Minibinder variants against an archaeal propionyl-CoA carboxylase

The target is a propionyl-CoA carboxylase sequence from a Candidatus Bathyarchaeota archaeon, possibly just one domain of the enzyme. The site is a broad surface of β-strands and their connecting loops, with hydrophobic side chains bordered by charged ones. The binder has 72 residues and three helices.

Target sequence: MPVYNIKVGEKEFKIELKKISEDTFTVKVGDKTHEVKLAKDNLSKNVFSINVNGKEYGIKVEKVSRKAPFTLVVDDIDFKVQLIQPERRVSYAPTMPVGLTLPTQRGKAIAEKVKGAVRAPMTGKIVSVKVNEGDEVKEDQVLCILEAMKMENEISAPKSGKVKEIRVSEGSAVNEGDILLIIE

Starting binder: SNSSKAARALFNFFYGGFEGEPLSEEEAMEDILQIFARAAEQALKRADGNPKAEEAAEVLLIMYGLVKWMSD

Structure prediction before any mutation:
Amino acid sequence: MPVYNIKVGEKEFKIELKKISEDTFTVKVGDKTHEVKLAKDNLSKNVFSINVNGKEYGIKVEKVSRKAPFTLVVDDIDFKVQLIQPERRVSYAPTMPVGLTLPTQRGKAIAEKVKGAVRAPMTGKIVSVKVNEGDEVKEDQVLCILEAMKMENEISAPKSGKVKEIRVSEGSAVNEGDILLIIE
Amino acid sequence: SNSSKAARALFNFFYGGFEGEPLSEEEAMEDILQIFARAAEQALKRADGNPKAEEAAEVLLIMYGLVKWMSD
């Protein structure tokens, strides 16, 4: 049974977790034991549902940002979260370092070629592609499935439009930031 | 695996429709863990005399444990 220790502020908590079934866990926090069930239909509509000891809780989040604070809501209580950069920089999202030169391109409008690009959020492997070139897609429509972090990740359309180009197929290995497809 | 369904739902909750700066697997995990840890700290500070904040703190700590488990 996995045991995790967490420091929250100046307090330390021991968390013991046991998986009971596909969506059900026993979680002990300090001396308190909880029966936890994840909802079957946790949709990607900015609400994540969790059942704890028979009571349902909703978790909502604004779009996550490493540069600005955002709000996380548990049931009806707001928490303002500011992420700290991994490199100990506490308050800046610096602009790109100007001193590093890119391999040269002669000042062409390269940004136009990446307009509408849908990129891999992390390194992984494409499990399936749900659309074809020429398809009309809607904002938040699932475009493909990326396996990363020991899980399948749904990659959704950031906007409505027509699929201009698909650069990946099932089984493609991708690096973080790679263009998967382009929507115009 | 069966655990990937729950983990997939949680990950898509934070990173579905990603347009931002690319993240490594480690960076994404650190962000998610930090979100729940920082919210739990705020909830614990507010819990004295506030049962809703106390409940939120427990939920947030439970979520932290679940995310840690998914990363193993």
């Amino acid at each position: 049974m996995p045991v995790y220790n967490i420091k929250v502020g100046e307090k330390e908590f021991k968390i013991e977790l046991k998986k009971i079934s596909e969506d059900t866990f026993t979680v002990k926090v300090g001396d308190k034991t909880h029966e936890v069930k994840l909802a079957k239909d946790n949709l990607s509509k900015n609400v994540f549902s969790i059942n704890v000891n028979g009571k349902e809780y909703g978790i909502k989040v604004e779009k996550v940002s490493r540069k600005a604070p955002f709000t996380l809501v548990v049931d009806d209580i707001d928490f303002k979260v500011q992420l700290i950069q991994p490199e100990r920089r506490v308050s800046y999202a610096p602009t790109m370092p100007v001193g590093l030169t890119l391999p040269t391109q002669r000042g062409k409008a390269i940004a136009e070629k990446v307009k509408g690009a849908v990129r891999a959020p992390m390194t992984g492997k494409i499990v399936s592609v749900k659309v074809n070139e020429g398809d009309e897609v809607k904002e938040d429509q699932v475009l493909c499935i990326l396996e990363a972090m020991k899980m399948e990740n749904e990659i959704s359309a950031p906007k409505s439009g027509k699929v201009k180009e698909i650069r990946v197929s099932e089984g493609s290995a991708v690096n973080e930031g790679d263009i998967l497809l382009i929507i115009e | 695996s069966n655990s990937s369904k729950a983990a997939r739902a949680l990950f898509n909750f934070f990173y579905g429709g990603f347009e931002g700066e690319p993240l490594s697997e480690e960076e994404a995990m650190e962000d998610i863990l930090q979100i729940f840890a920082r919210a739990a700290e705020q909830a614990l500070k507010r819990a004295d005399g506030n049962p809703k904040a106390e409940e939120a703190a427990e939920v947030l700590l439970i979520m932290y444990g679940l995310v840690k488990w998914m990363s193993d």

All structures and outcomes here come from computational prediction, and none has been measured. Mutations always refer to the binder, and each variant is built on and compared with the working design, the best one up to that point.

The S4A/E55R variant is predicted to engage the target as strongly as the starting design, which remains the working design. Binder position 4, in the N-terminal loop, has no lasting contact as serine or alanine. In helix 3, Glu55 forms a salt bridge with target Lys55 and a hydrogen bond with target Tyr57. Arginine gives up both and brings a like charge near that lysine. The binder also shifts on the target, and the contacts do not explain why no penalty appears.

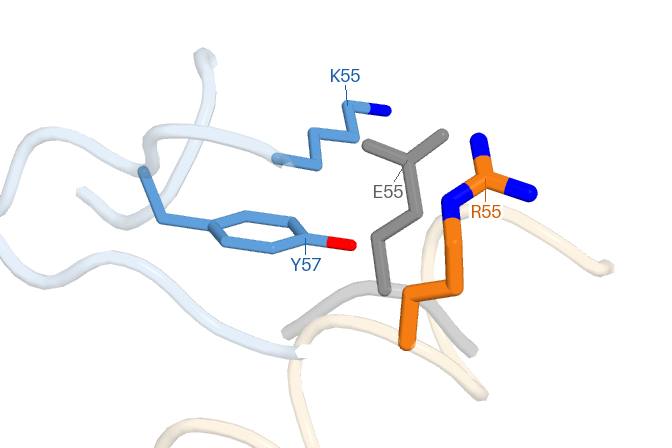
E55R with target Lys55 and Tyr57, showing the old side chain in gray, the new one in orange and target residues in blue. The close-ups each come from a single predicted structure, whose polar contacts are dashed; the text counts only contacts that most of the models share.

Against the target, the R8E/L61Q form is modelled to perform on a par with the working design and is set aside. Binder position 8, in helix 1, moves from target Glu152 to Met151. In helix 3, Leu61 lies against target Ile6, Phe13 and Val29, whereas the polar glutamine keeps only Val29. New contacts from binder Ala37 and Ala40 to target Ile6 and Val8 may compensate.

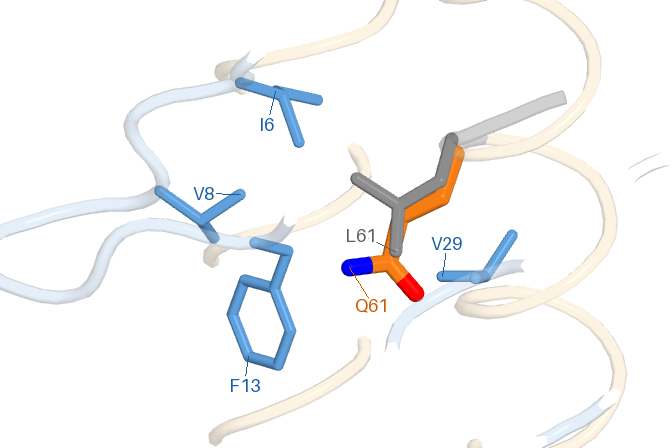
L61Q with target Ile6, Val8, Phe13 and Val29.

The predicted binding call for K5E/F36L is a gain, and this becomes the working design. Lys5, at the start of helix 1, only grazes target Glu22, while Glu5 hydrogen-bonds to it through the backbone. Nearby, binder Ser3, Ser4 and Ala6 pick up target Lys19, Glu22 and Asp23, respectively. In helix 2, Phe36 skims target Ile59 and leucine has no lasting contact. A better seated N-terminus may contribute, but the two mutations cannot be separated.

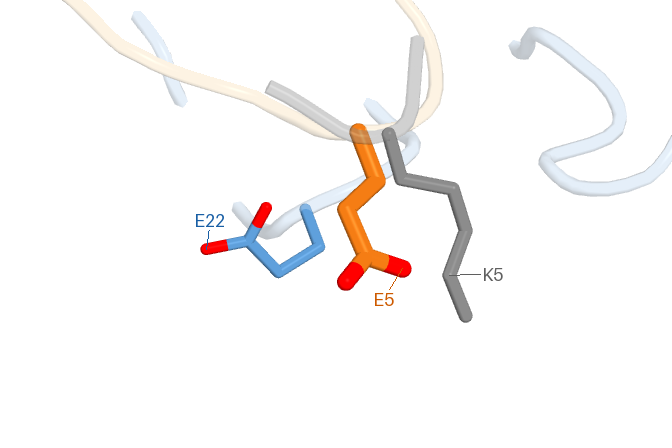
K5E with target Glu22.

With E5K/L60F introduced, predicted affinity holds steady, so neither mutation is kept. The restored Lys5 retains the backbone hydrogen bond to target Glu22, suggesting that a negative charge is not needed here. In helix 3, Phe60 adds target Leu72 to the Val74 and Phe79 that leucine already touches. Helix 2 meanwhile loses contacts with target Phe79, Lys80 and Val81, which may cancel any benefit from the ring.

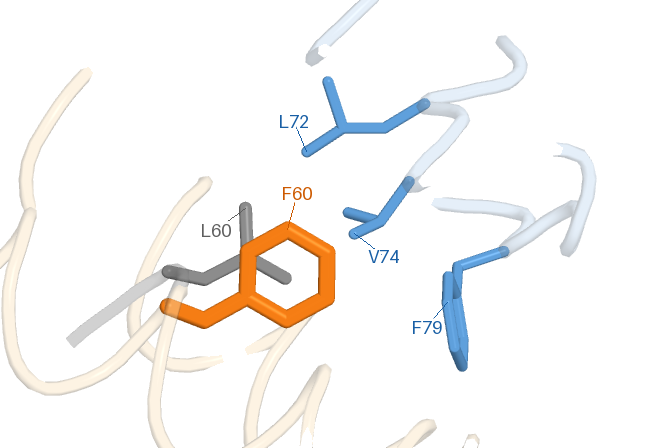
L60F with target Leu72, Val74 and Phe79.

Swapping in G17K/K68R is expected to make a stronger binder, and both mutations are carried forward. At the end of helix 1, Gly17 shares a backbone hydrogen bond with target Val64. Lysine preserves it and adds side-chain contact with target Val61, while binder Phe18 reaches target Arg66. Position 68, in helix 3, rests on target Tyr4 as either lysine or arginine. The added contact around position 17 is a plausible cause, though it is not tested alone.

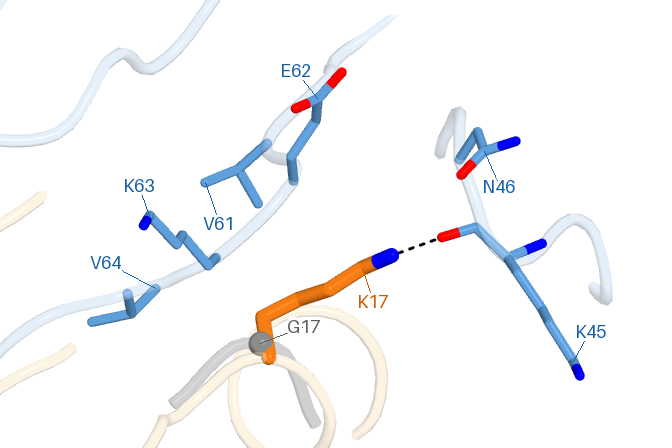
G17K with target Lys45, Asn46 and Val61 through Val64.

The F13Y/L66F variant is expected to bind about as well as the working design, which stays unchanged. Binder Phe13, in helix 1, nestles among target Asn46, Val47, Phe48, Ile59 and Val61. Tyrosine keeps most of this and hydrogen-bonds to the backbone of target Asn46, Ile59 and Val61. In helix 3, Phe66 adds target Val27 and Val36 to leucine's Leu17, Phe25 and Leu38. The binder's N-terminus loses its hydrogen bonds to target Lys19 and Glu22, perhaps offsetting these additions.

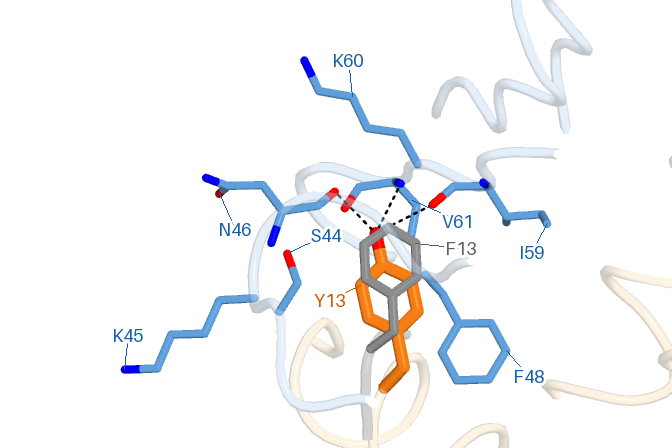
F13Y with target Asn46, Phe48, Ile59 and Val61.

The A7V/A37L/A53L variant is predicted to engage the target more strongly than the working design and replaces it. All three alanines, one in each helix, are only in glancing contact. Val7 now settles against target Phe25, and Leu53 against target Ile77 and Phe79, while Leu37 still only brushes target Ile6 and Val8. Larger nonpolar side chains probably cover hydrophobic surface that alanine leaves open, although no single mutation can take the credit.

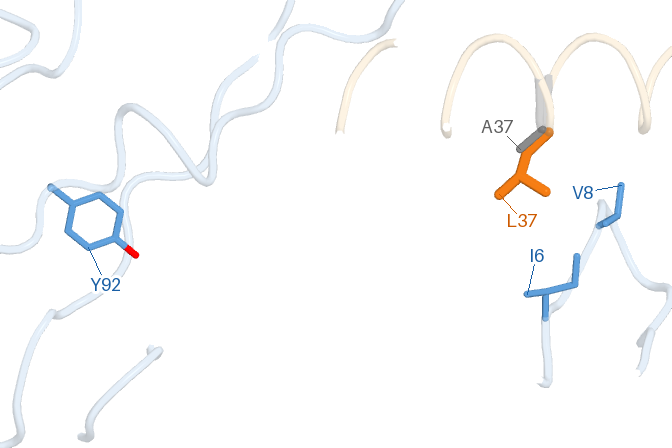
A37L with target Ile6, Val8 and Tyr92.

The F13I/I62L/L66M form is modelled to perform on a par with the working design and is not adopted. Binder Ile13 holds target Phe48 and Ile59 but loses the ring's wider reach. In helix 3, Leu62 meets the same target Val27, His34, Val36 and Val52 as isoleucine, and Met66 adds target Val36 to its existing partners. All three remain hydrophobic, which may be why their new shapes are tolerated.

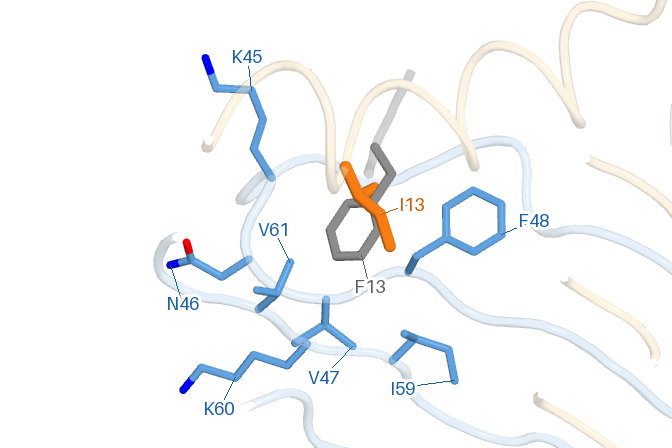
F13I with target Asn46, Val47, Phe48, Ile59 and Val61.

For E5F/A9G/L60Q, the computed binding call is no change, and the working design stands. Phe5 retains the hydrogen bond to target Glu22, as suits an interaction made by the backbone. Position 9, in helix 1, is marginal to target Phe48 as alanine or glycine. Gln60 still lies against target Val74 and Phe79, so its methylene groups may partly stand in for leucine.

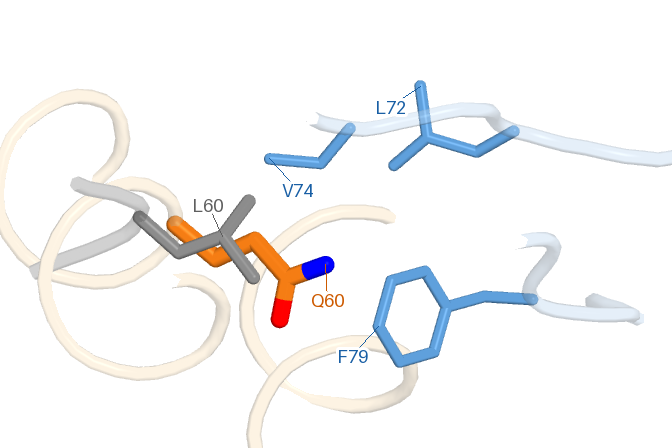
L60Q with target Leu72, Val74 and Phe79.

With F13Q/I35E/L60N introduced, predicted affinity falls, and the variant is dropped. Binder Gln13 keeps only target Phe48. In helix 2, Ile35 touches target Val64, Phe70 and Leu83, whereas glutamate sets a charge against Phe70 and Val81. The short Asn60 hardly reaches target Val74 and Phe79. Placing polar groups on three nonpolar patches probably explains the loss, though the share of each is unknown.

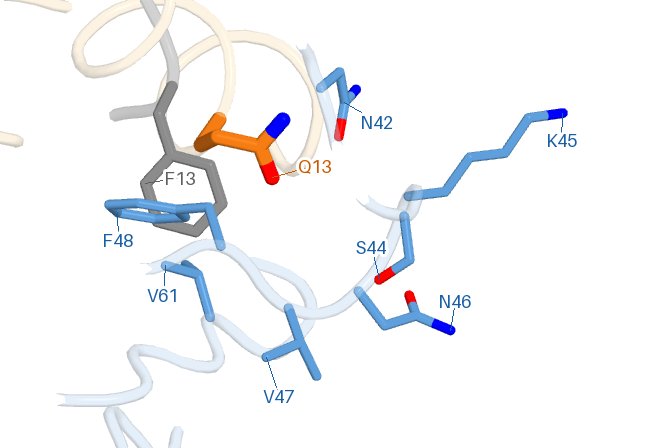
F13Q with target Asn46, Val47, Phe48 and Val61.

Swapping in E27K/L44I is expected to leave an equally good binder, so the working design is retained. Both positions are in helix 2. Glu27 has a salt bridge and a backbone hydrogen bond to target Arg89, while lysine has no lasting contact, suggesting that this pairing is dispensable. Ile44 preserves leucine's hydrophobic contact with target Val8 and Phe13 and also reaches target Lys11.

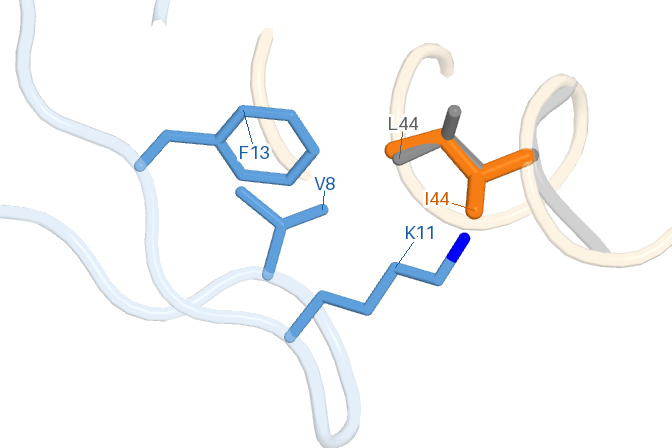
L44I with target Val8, Lys11 and Phe13.

The K17R/A43I/L53F variant is predicted to bind less avidly than the working design and is discarded. Binder Lys17 by now also hydrogen-bonds to target Asn46 and the Lys45 backbone, and touches Lys63. Arginine loses Asn46 and Lys63 but gains a bond to the target Val61 backbone. Position 43, in helix 2, still meets target Phe79, but Phe53 keeps only target Ile77, and binder Gln42 and Ala56 also lose Phe79. Crowding around that ring is one possible cause.

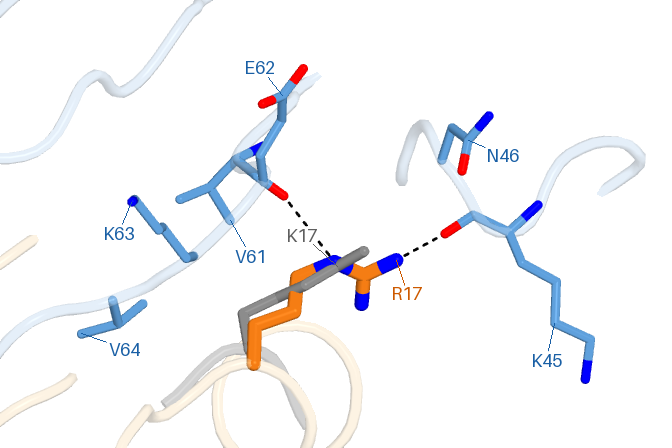
K17R with target Lys45, Asn46, Val61, Lys63 and Val64.

The E19D/E55D variant is predicted to engage the target as strongly as the working design and is not kept. In the loop after helix 1, Asp19 preserves glutamate's salt bridge to target Lys63 and backbone bond to target Val64, but lets go of target Ser65. Asp55 touches target Tyr57 without the former hydrogen bond or the salt bridge to target Lys55. The longer reach of glutamate seems unnecessary at either position.

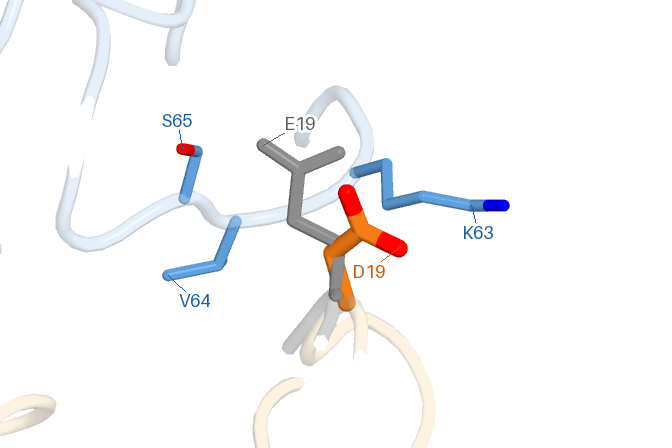
E19D with target Lys63, Val64 and Ser65.

Against the target, the E19Q/E30D form is modelled to match the working design, which again stays. Neutral Gln19 gives up the salt bridge to target Lys63 and the contact with Ser65, but still touches Lys63 and keeps the backbone bond to Val64. In helix 2, Glu30 only skims target Arg89, and aspartate falls short of it. The charge at position 19 therefore appears optional.

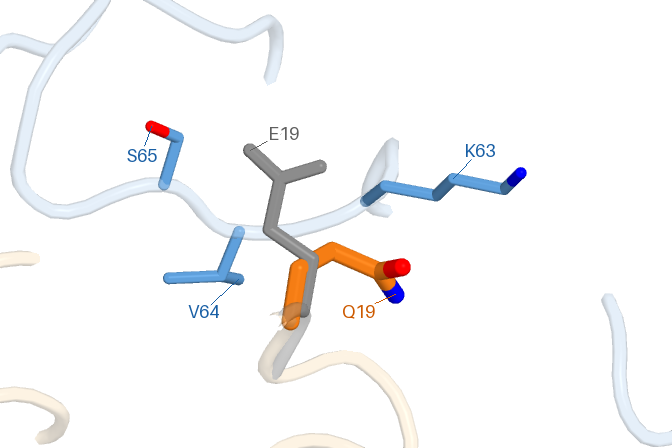
E19Q with target Lys63, Val64 and Ser65.

The predicted binding call for D31W/I35V is no change, and neither helix 2 mutation is carried forward. Asp31 forms salt bridges with target Arg66 and Arg89 and touches Leu83. Tryptophan instead spreads over target Arg66 and Leu83 through Pro86, perhaps trading charge pairing for comparable buried surface. The smaller Val35 keeps target Phe70 and Leu83 but loses Val64.

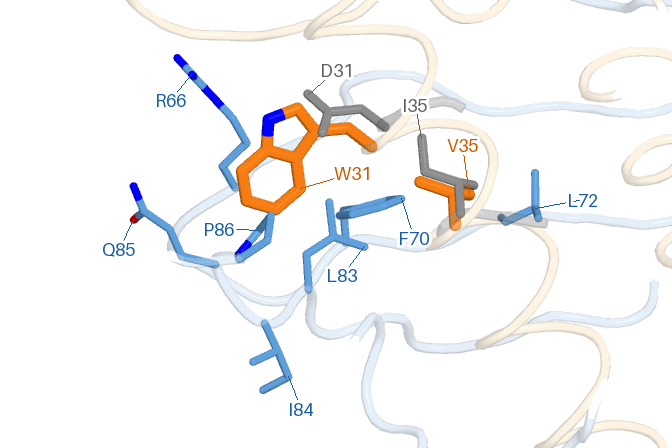
D31W/I35V with target Arg66, Phe70, Leu72 and Leu83 through Pro86.

With S4R/A9M/F13A introduced, computed affinity falls, and the variant is set aside. Arg4 loses serine's hydrogen bond to the target Glu22 backbone, and the bond from binder Glu5 goes too. Met9 reaches target Lys40 and Leu43, where alanine only grazed Phe48. Binder Ala13 retains just target Phe48, leaving most of the ring's pocket empty. This fits a need for hydrophobic bulk at position 13, although the loosened N-terminus may contribute.

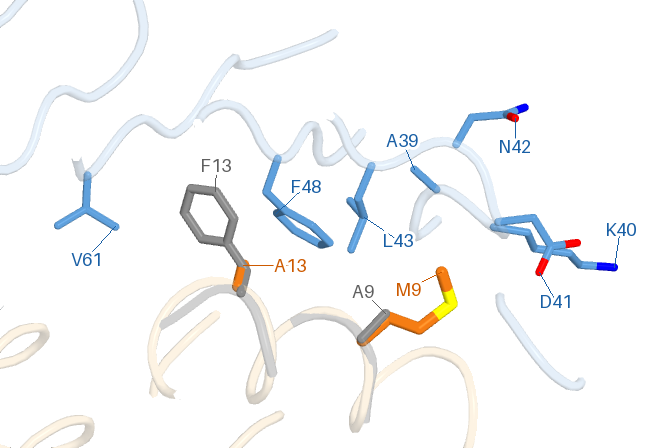
A9M/F13A with target Lys40, Leu43, Phe48 and Val61.

Swapping in A40N/E41Q/R46E is expected to leave an equally good binder, and the working design remains. All three lie in helix 2. Asn40, like alanine, stays marginal to target Val8, and Gln41 keeps target Val8 while losing Gly9. Glu46 gives up arginine's hydrogen bond to the backbone of target Asp78. These contacts appear peripheral enough to tolerate polar substitutions.

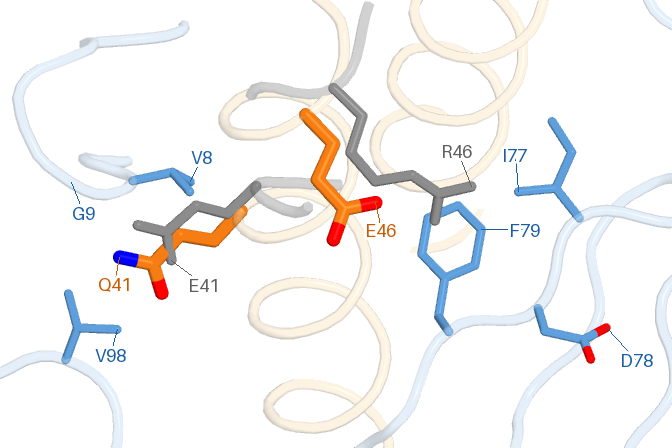
E41Q/R46E with target Val8, Gly9 and Asp78.

The F18Y/L66V variant is expected to bind about as well as the working design and is not adopted. In the loop after helix 1, Tyr18 keeps phenylalanine's contact with target Val64 but loses Arg66. The shorter Val66 holds target Leu17 and Phe25 and no longer reaches Leu38. Together with phenylalanine and methionine, this suggests that position 66 accepts a range of hydrophobic sizes.

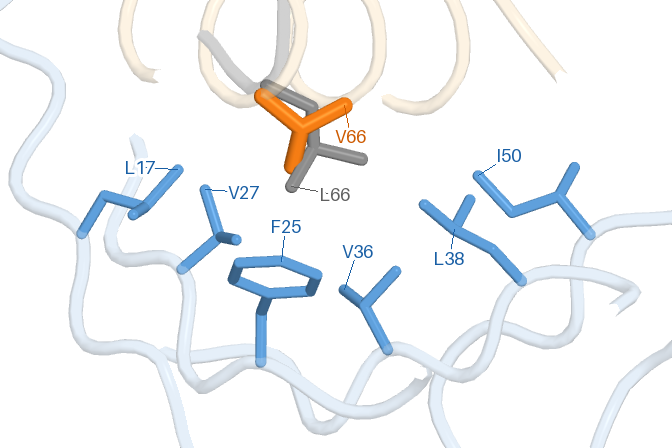
L66V with target Leu17, Phe25, Val27, Val36 and Leu38.

The best design overall combines K5E/F36L, G17K/K68R and A7V/A37L/A53L. It is predicted to bind far better than the starting design, and its interface is modelled with confidence.

Final binder: SNSSEAVRALFNFFYGKFEGEPLSEEEAMEDILQILLRAAEQALKRADGNPKLEEAAEVLLIMYGLVRWMSD

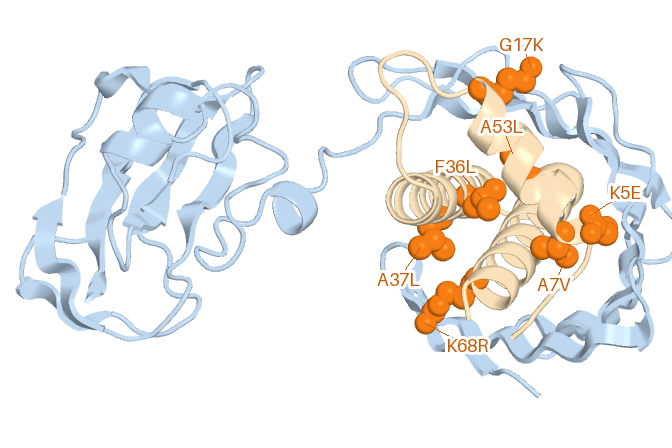
The whole final complex, with the target in pale blue, the binder in pale orange and side chains that differ from the start as orange spheres.

The predictions favor broad hydrophobic coverage of this target's strands, with the caveat that every variant changes several positions at once. Binder position 13 suits a sizeable hydrophobic or aromatic residue (Phe, Tyr or Ile) against target Phe48 and Ile59. Position 35 suits Ile or Val against target Phe70 and Leu83. Positions 62 and 66 take various nonpolar side chains over target Val27, Val36, Leu17 and Phe25, beside binder Trp69, which is never varied. Valine at 7 and leucine at 53 fit target Phe25 and the Ile77/Phe79 patch, and position 60 accepts Leu, Phe or Gln, all long enough to reach target Val74 and Phe79.

At the edges, the favored design has lysine at 17 and backbone hydrogen bonds to target Glu22 and Val64, while the salt bridges from binder positions 19, 27, 31 and 55 appear replaceable. The changes to avoid are those found in variants predicted to be weaker, chiefly Ala or Gln at 13, Glu at 35 together with Asn at 60, and extra bulk at 43 and 53 around target Phe79 combined with Arg at 17.